# Design review: a minibinder for a CpXC domain-containing protein

Target, a CpXC domain-containing protein from Euryarchaeota (possibly one domain of it): MKIKKSIDELKKIKFNVKCPNCGQKIKFKEEIDLEAAFDVPNSVLEKFDSTLFQCECGNEFFGAETEESELIDDLIEVFNELKEEGRVSYENRIFSLDIGVFDGLKYLKRLKDIGDKYDRGDIFE

Starting minibinder, 91 residues: SEELEERLRRAEERLREKGVSARVEIPPDIIPKSPGALYAMVEGATLEAVMGAIEKLEEMDLDEDEKLFVRRLREEVEEMMREHRERVRRR

In silico complex, binder last:
């Protein structure tokens, strides 16, 4: 019961988006339907990409035009490859990964390249 | 040396053929709320699974070249794990 309630509270997605013109941080907030949880990253990307942001500097932009959209897309590609290879499963809201040393190192190198590309300092906030 | 590097490369090939893997589960109360949280979750799970697979390899009857290769793998992955933990701690 307590765990299920905590999961419902964790449905809310909230992260910073940088304005492409001035770099000011703008909050993106969205509620996710956890019953479709295995597709959550794709659902977030769709909603994020179609969101129109208005910055205090006067710039207006869609999420699709942002660095964060590219980051999410790169991460989803890694996740989808793992899923397609049968290495991940998501049952009863439990993420499970089964991978060997060499394939795991391959994906770790890809994750490092993604992190280096997008300046990982901000993406962990 | 070049001779050692060739032996280690061949040991790698034999280790790949063993097909050893490990499984990790993420508790239901850890759901990524952001792109960075998703990155950290996949990274952390992959590191844990890789370390588990290394531990399985270390329990096998390996030749000396294979043992040396696995020792180097463990050192590399342990460094990655330290970097991962520091990233997560910083928020």
């Amino acid at each position: 019961m307590k765990i299920k309630k905590s999961i419902d509270e964790l449905k809310k997605i909230k992260f910073n988006v940088k304005c492409p013109n001035c770099g000011q941080k703008i909050k993106f907030k969205e509620e996710i339907d956890l019953e479709a949880a295995f597709d959550v990253p794709n659902s977030v990307l769709e909603k994020f990409d179609s969101t129109l942001f208005q910055c205090e500097c006067g710039n207006e932009f869609f999420g699709a035009e942002t660095e964060e959209s590219e980051l999410i897309d790169d991460l989803i590609e890694v996740f989808n490859e793992l899923k397609e290879e049968g290495r991940v499963s998501y049952e009863n809201r439990i993420f499970s990964l089964d991978i060997g040393v060499f394939d795991g190192l391959k994906y770790l190198k890809r994750l490092k390249d993604i992190g280096d590309k997008y300046d990982r300092g901000d993406i962990f906030e | 040396s070049e001779e050692l590097e060739e032996r280690l490369r061949r040991a790698e090939e034999r280790l790949r053929e063993k097909g050893v893997s490990a499984r990790v589960e993420i508790p239901p109360d850890i759901i990524p709320k952001s792109p960075g949280a998703l990155y950290a979750m996949v990274e952390g799970a992959t590191l844990e699974a890789v370390m588990g697979a290394i531990e399985k390899l270390e329990e096998m009857d390996l030749d000396e070249d294979e043992k040396l290769f696995v020792r180097r793998l463990r050192e590399e992955v342990e460094e990655m794990m330290r970097e991962h933990r520091e990233r997560v701690r910083r928020r």

The site combines a strand edge with a largely hydrophobic helical surface. The binder's strand pairs with the backbone of target F95, L97 and I99. Its second helix lies across target L75, L108 and L111, while its first and third helices meet around target F102.

Every structure and every effect on binding described here comes from computation rather than measurement. Each mutant is compared with the reference, the best design up to that point, and its mutations carry forward only if it becomes the new reference.

## 1. R23K+R91F

With R23K+R91F, computed binding stays about level. On the binder's strand, lysine keeps arginine's contact with target D98 but loses the hydrogen bond to S96. At the binder's C-terminus, phenylalanine rests against target F124, which arginine only grazes, without a net benefit.

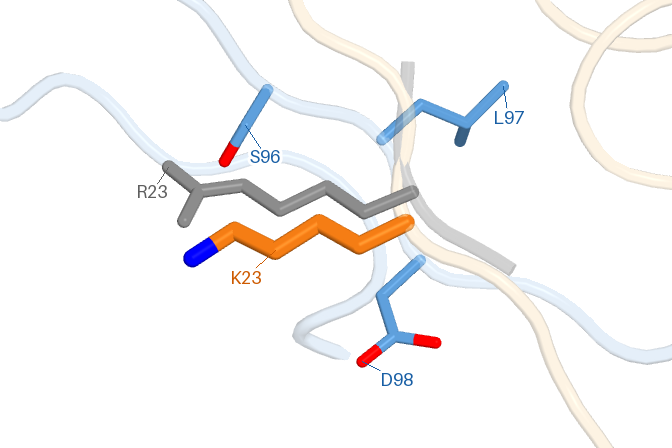
R23K is shown with the old side chain in gray, the new one in orange, and target S96, L97 and D98 in blue. Dashes in these pictures mark polar contacts in a single prediction; the text follows the consensus of the predictions, so the two can differ.

## 2. R23K+A45S

R23K+A45S also leaves computed binding essentially unchanged. Lysine touches target S96 and D98 without the hydrogen bond, suggesting that this bond is dispensable. Binder position 45, in helix 2, remains at the fringe of target L97.

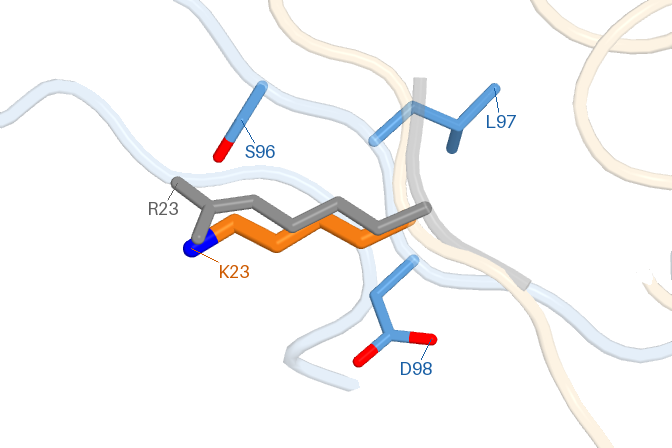
R23K appears beside target S96, L97 and D98.

## 3. L38M+V50Y

Computed binding goes down with L38M+V50Y, both in helix 2. Methionine preserves the contact with target L75. Tyrosine reaches beyond target V101 and G104 to L105 and L108 and hydrogen-bonds to the backbone there. However, binder T46 loses target G104 and binder I54 loses target V101, so the large ring may displace its neighbors.

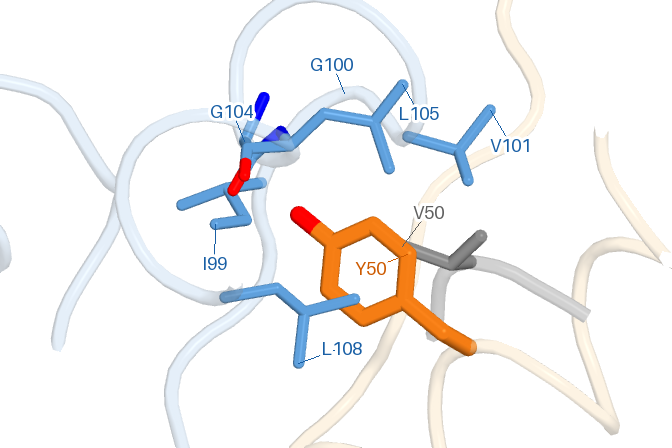
V50Y is shown with target V101, G104, L105 and L108.

## 4. A45Q+A49S

A45Q+A49S lowers computed binding. In helix 2, glutamine only skims target L97, while serine gains a hydrogen bond to the backbone of target I99. Binder A22 loses its own backbone bond to that residue, so the serine may compete with strand pairing.

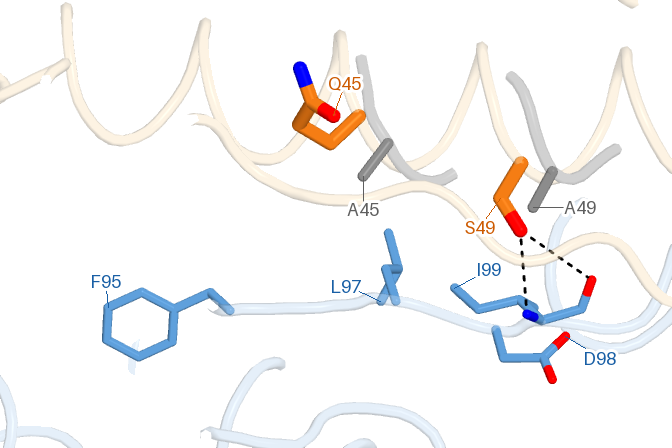
A49S and A45Q appear with target F95, L97, D98 and I99.

## 5. E25A+A37L+T46V

For E25A+A37L+T46V, computed binding holds steady. Alanine loosens the strand's contact with target I94, and binder position 37 still has no stable partner. In helix 2, valine retains threonine's contacts with target G104 and L108 and adds L97. Small gains and losses may cancel.

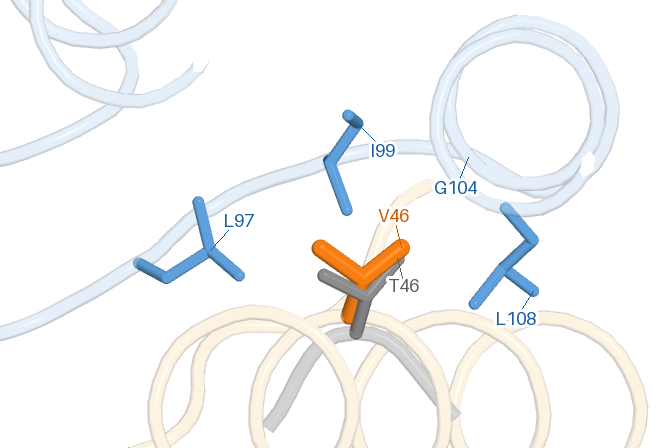
T46V is shown among target L97, I99, G104 and L108.

## 6. S21T+Y39W

Computed binding goes up with S21T+Y39W, and this mutant becomes the reference. Threonine, just before the strand, keeps the hydrogen bond to target D98 and adds contact with G100. In helix 2, tryptophan meets target L75, L111, G115 and F124 as tyrosine does, though without the hydrogen bond to L111.

The pose shifts, bringing the binder loop before helix 2 against target I7 and E31. Extra nonpolar surface plausibly helps, but neither mutation can be credited alone.

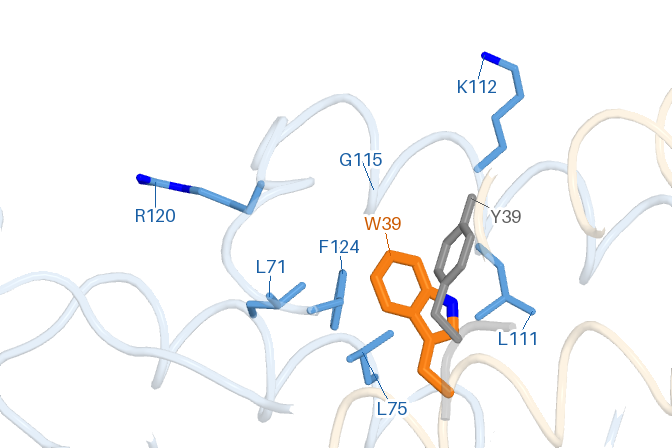
Y39W appears with target L71, L75, L111, G115 and F124.

## 7. V24Q+W39N+T46W

V24Q+W39N+T46W sends computed binding sharply down. Glutamine maintains the strand's backbone bond to target L97. Asparagine bonds to the backbone of target L111 but gives up the ring's packing against L111, G115 and F124. The new tryptophan reaches target L82, Y107 and others as the pose shifts. Lost hydrophobic cover at binder position 39 and crowding at 46 are both plausible causes.

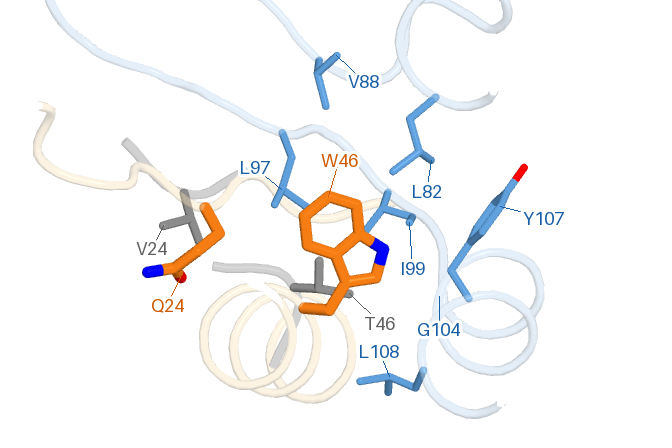
T46W and V24Q are shown with target L82, L97, I99, Y107 and L108.

## 8. P27R+E48Q

Computed binding falls with P27R+E48Q. The loop arginine only brushes target R93 and I94. In helix 2, glutamine loses glutamate's contacts with target K2 and I3. Removing a negative charge near that lysine may matter, as may freeing the loop from proline's restraint.

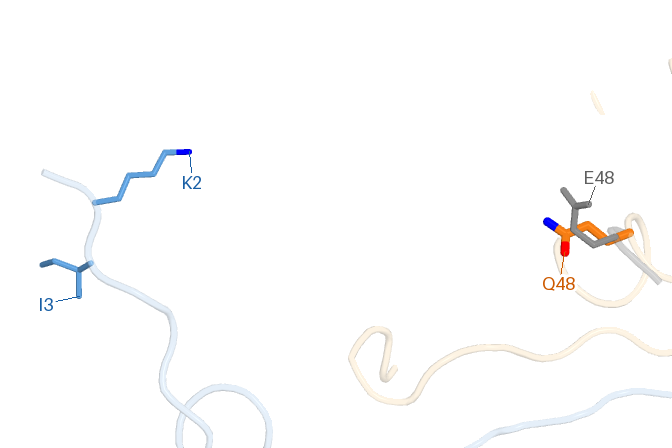
E48Q appears beside target K2 and I3.

## 9. A37E+A40V

A37E+A40V brings a large drop in computed binding. Both alanines lie early in helix 2 near target L10, with binder A40 in direct contact. Neither replacement finds a lasting partner, and the pose shifts. Added charge or bulk may fit poorly beside this nonpolar patch in the reference pose.

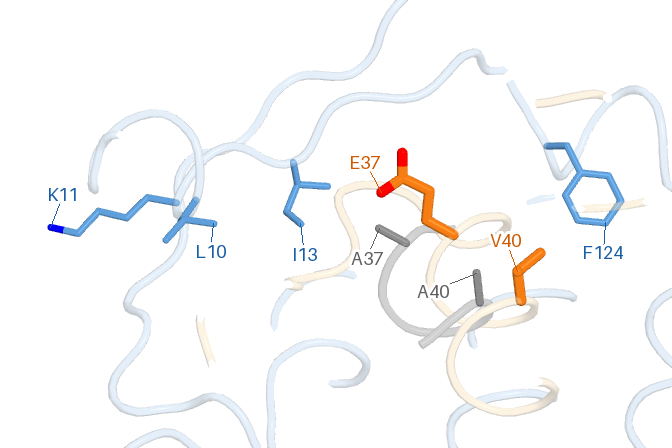
A40V and A37E are shown with target L10, K11, I13 and F124.

## 10. V24I+P32W+E43F

With V24I+P32W+E43F, computed binding goes down. Isoleucine adds packing against target L97, the loop tryptophan trades target L34 for I13, F15 and V44, and phenylalanine in helix 2 engages target L108, L111 and K112. These gains do not explain the decline. The shifted pose may, since binder T21 loses its hydrogen bond to target D98 and its contact with G100.

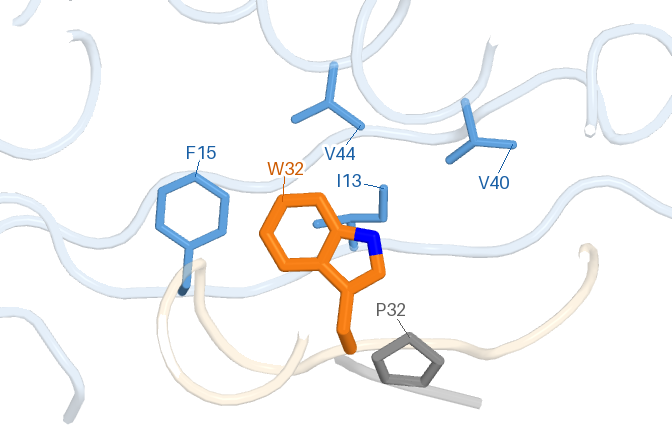
P32W appears with target I13, F15, V40 and V44, with the old binder overlaid on the new pose.

## 11. A22G+P35A+V42F

A22G+P35A+V42F raises computed binding, and all three mutations join the reference. Glycine preserves the strand's backbone bond to target I99. At the start of helix 2, alanine keeps target F15 and I72 while exchanging F28 and I32 for E68 and L71. Farther along, phenylalanine spans target L75, V78, F79 and L111, where valine reaches only F79.

The pose shifts, and binder K33 forms a backbone bond with target N16. Better filling of the hydrophobic surface by the ring is a reasonable explanation, although its effect is not isolated.

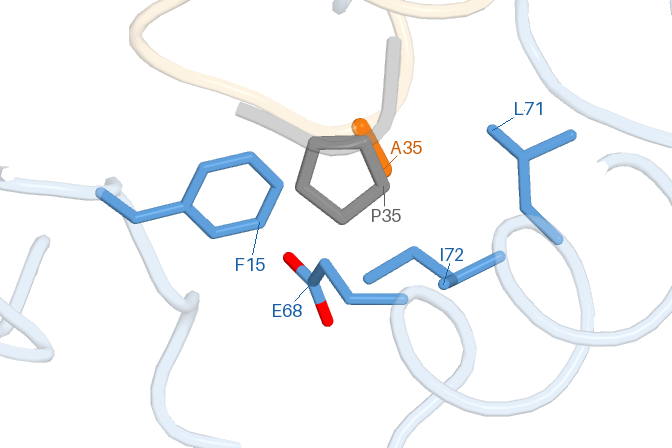
P35A is shown with target F15, E68, L71 and I72, with the old binder overlaid on the new pose.

## 12. G36L+F42H+F69Y

Computed binding drops steeply with G36L+F42H+F69Y. Leucine, early in helix 2, gains target F124, and tyrosine in helix 3 retains target F102. Histidine keeps target L75 and L111 but loses V78 and F79. Its smaller, more polar ring probably suits that patch poorly, though bulk at binder position 36 could also contribute.

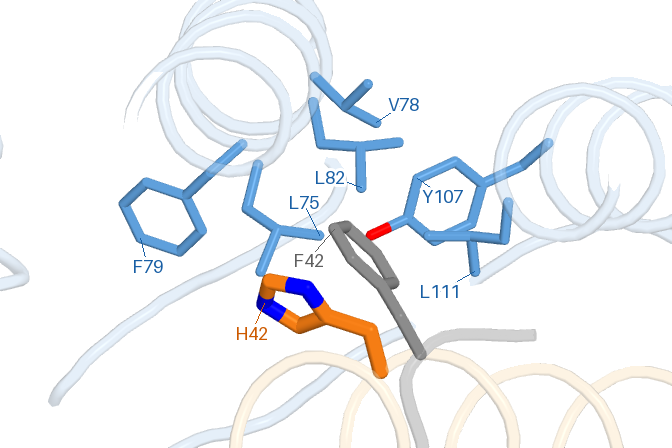
F42H appears among target L75, V78, F79 and L111.

## 13. I31S+L47T

I31S+L47T takes computed binding far down. The loop serine loses isoleucine's contact with target I13, and threonine in helix 2 hardly reaches target L108. The pose shifts, and binder K33 loses its backbone bond to target N16. Both mutations shorten a hydrophobic side chain and make it polar, so either may remove an anchor.

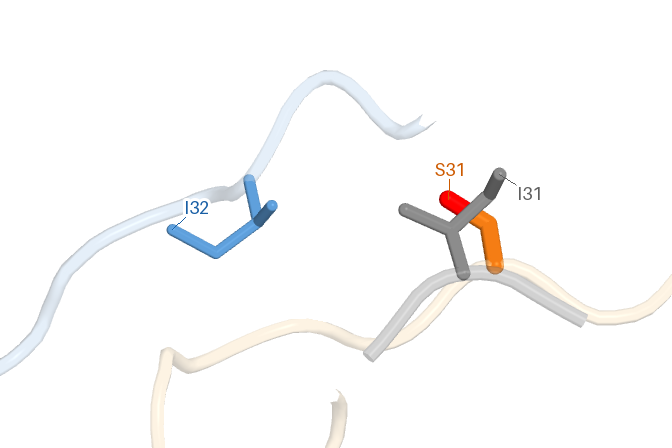
I31S is shown near target I32, with the old binder overlaid on the new pose.

## 14. A45V+F69Y

Computed binding is little changed by A45V+F69Y. Valine makes fuller contact with target L97, and tyrosine stays against target F102. This apparent tolerance of F69Y points toward G36L, F42H or both as the source of mutant 12's loss.

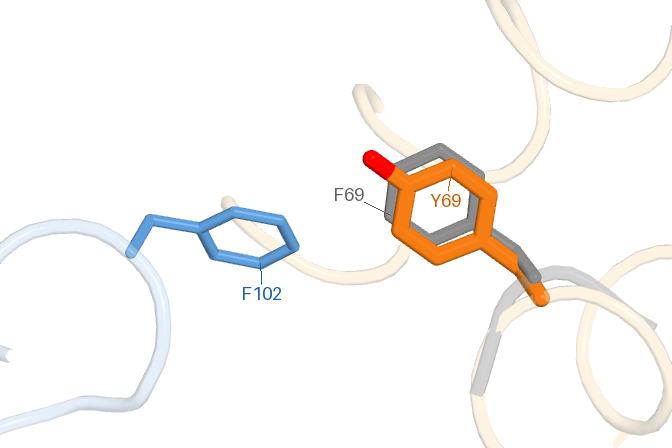
F69Y appears beside target F102.

## 15. D29E+L47R+L73V

With D29E+L47R+L73V, computed binding goes down markedly. Binder loop position 29 remains without a stable contact. Arginine still touches target L108 but brings a charge to a nonpolar surface. In helix 3, valine keeps target V101 and loses F102. Binder V50 and M80 also lose target V101 and L105, respectively, suggesting a broader loosening of hydrophobic packing.

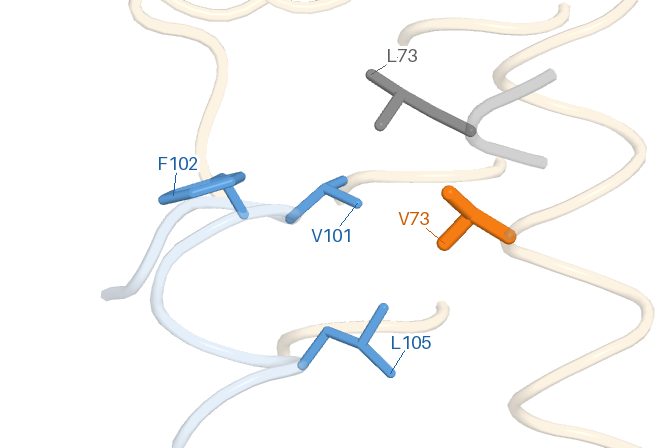
L73V is shown with target V101, F102 and L105.

## 16. L15V+V50Q

L15V+V50Q reduces computed binding. Valine in helix 1 still meets target F102, while glutamine keeps target V101 and G104 and hydrogen-bonds to the V101 backbone. Binder A49 and L73 lose target L97 and F102, respectively. Like tyrosine earlier, glutamine may be too large or polar for binder position 50.

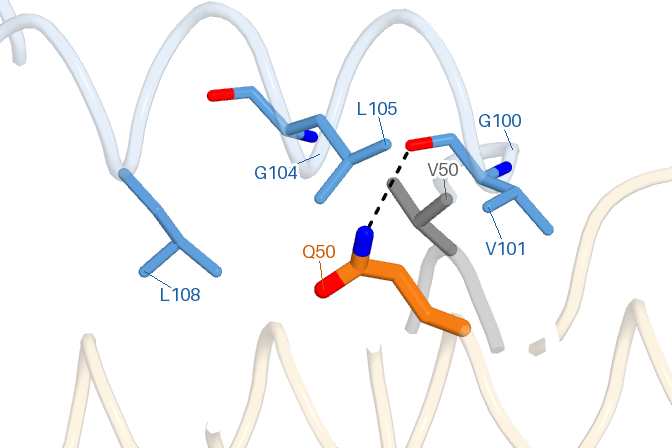
V50Q appears among target V101, G104, L105 and L108.

## 17. E25D+E83K

E25D+E83K makes no appreciable difference to computed binding. On the strand, aspartate keeps target I94 and adds a hydrogen bond to S96, while binder R23 loses contact with target D98. In helix 3, lysine gives up only a marginal contact with target K112.

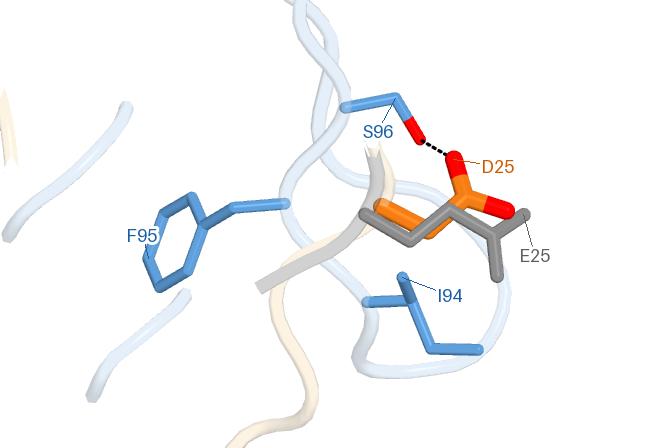
E25D is shown beside target I94, F95 and S96.

## 18. G22S+T46L

Computed binding remains about the same with G22S+T46L. Serine preserves the backbone bond to target I99. Leucine keeps target L108, loses G104 and adds L97, I99, Y107 and L111. The contacts do not explain why this wider packing brings no gain.

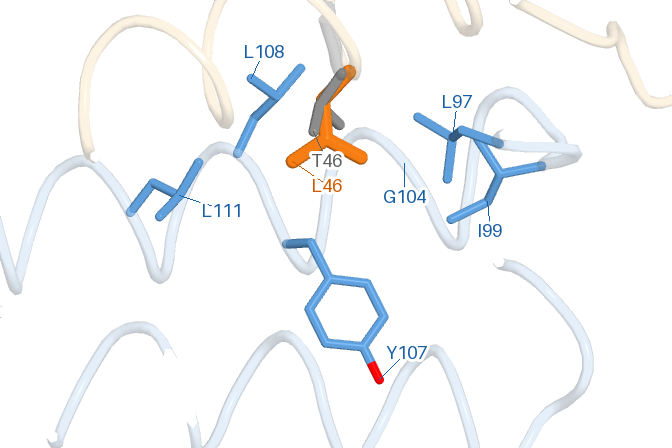
T46L appears with target L97, I99, Y107, L108 and L111.

## The final design

The best design is mutant 11, which carries S21T+A22G+P35A+Y39W+V42F. Its computed binding is far above that of the starting design, and its interface is predicted with confidence.

Final sequence: SEELEERLRRAEERLREKGVTGRVEIPPDIIPKSAGALWAMFEGATLEAVMGAIEKLEEMDLDEDEKLFVRRLREEVEEMMREHRERVRRR

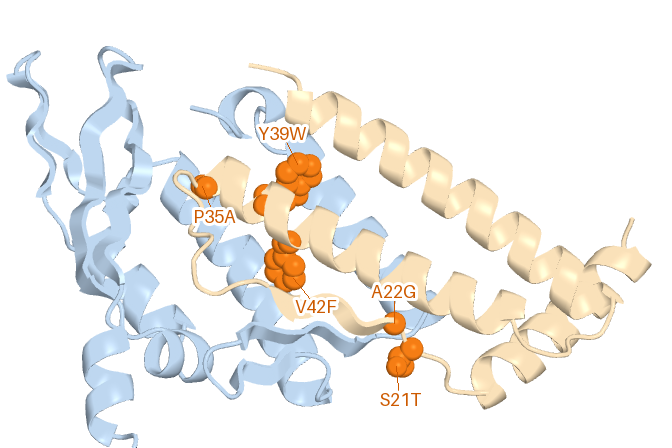
The whole final complex shows the target in pale blue and the binder in pale orange, with side chains that differ from the start as orange spheres.

## What this target wants

The predictions favor a binder strand whose positions 22, 24 and 26 pair with the backbone of target I99, L97 and F95, preceded by a small hydroxyl side chain at 21 that bonds to target D98. Binder positions 23 and 25 appear tolerant of change.

On helix 2, they favor large aromatics, W39 and F42, against the target surface around L75, F79 and L111, although each arrives alongside other mutations. The preferred design keeps binder positions 35, 36, 40 and 49 small, while threonine, valine and leucine all appear acceptable at 46. Aliphatic binder residues I31, L47 and V50 cover target I13, L108 and V101, respectively, and binder L15, F69 and L73 surround target F102.

Judging from combined mutations, the predictions disfavor small polar or charged replacements at binder positions 31, 39 and 47, histidine at 42, tryptophan at 46, and larger polar side chains at 50. They favor preserving strand pairing and snug hydrophobic packing over adding a hydrogen bond or a bulky contact that disturbs either.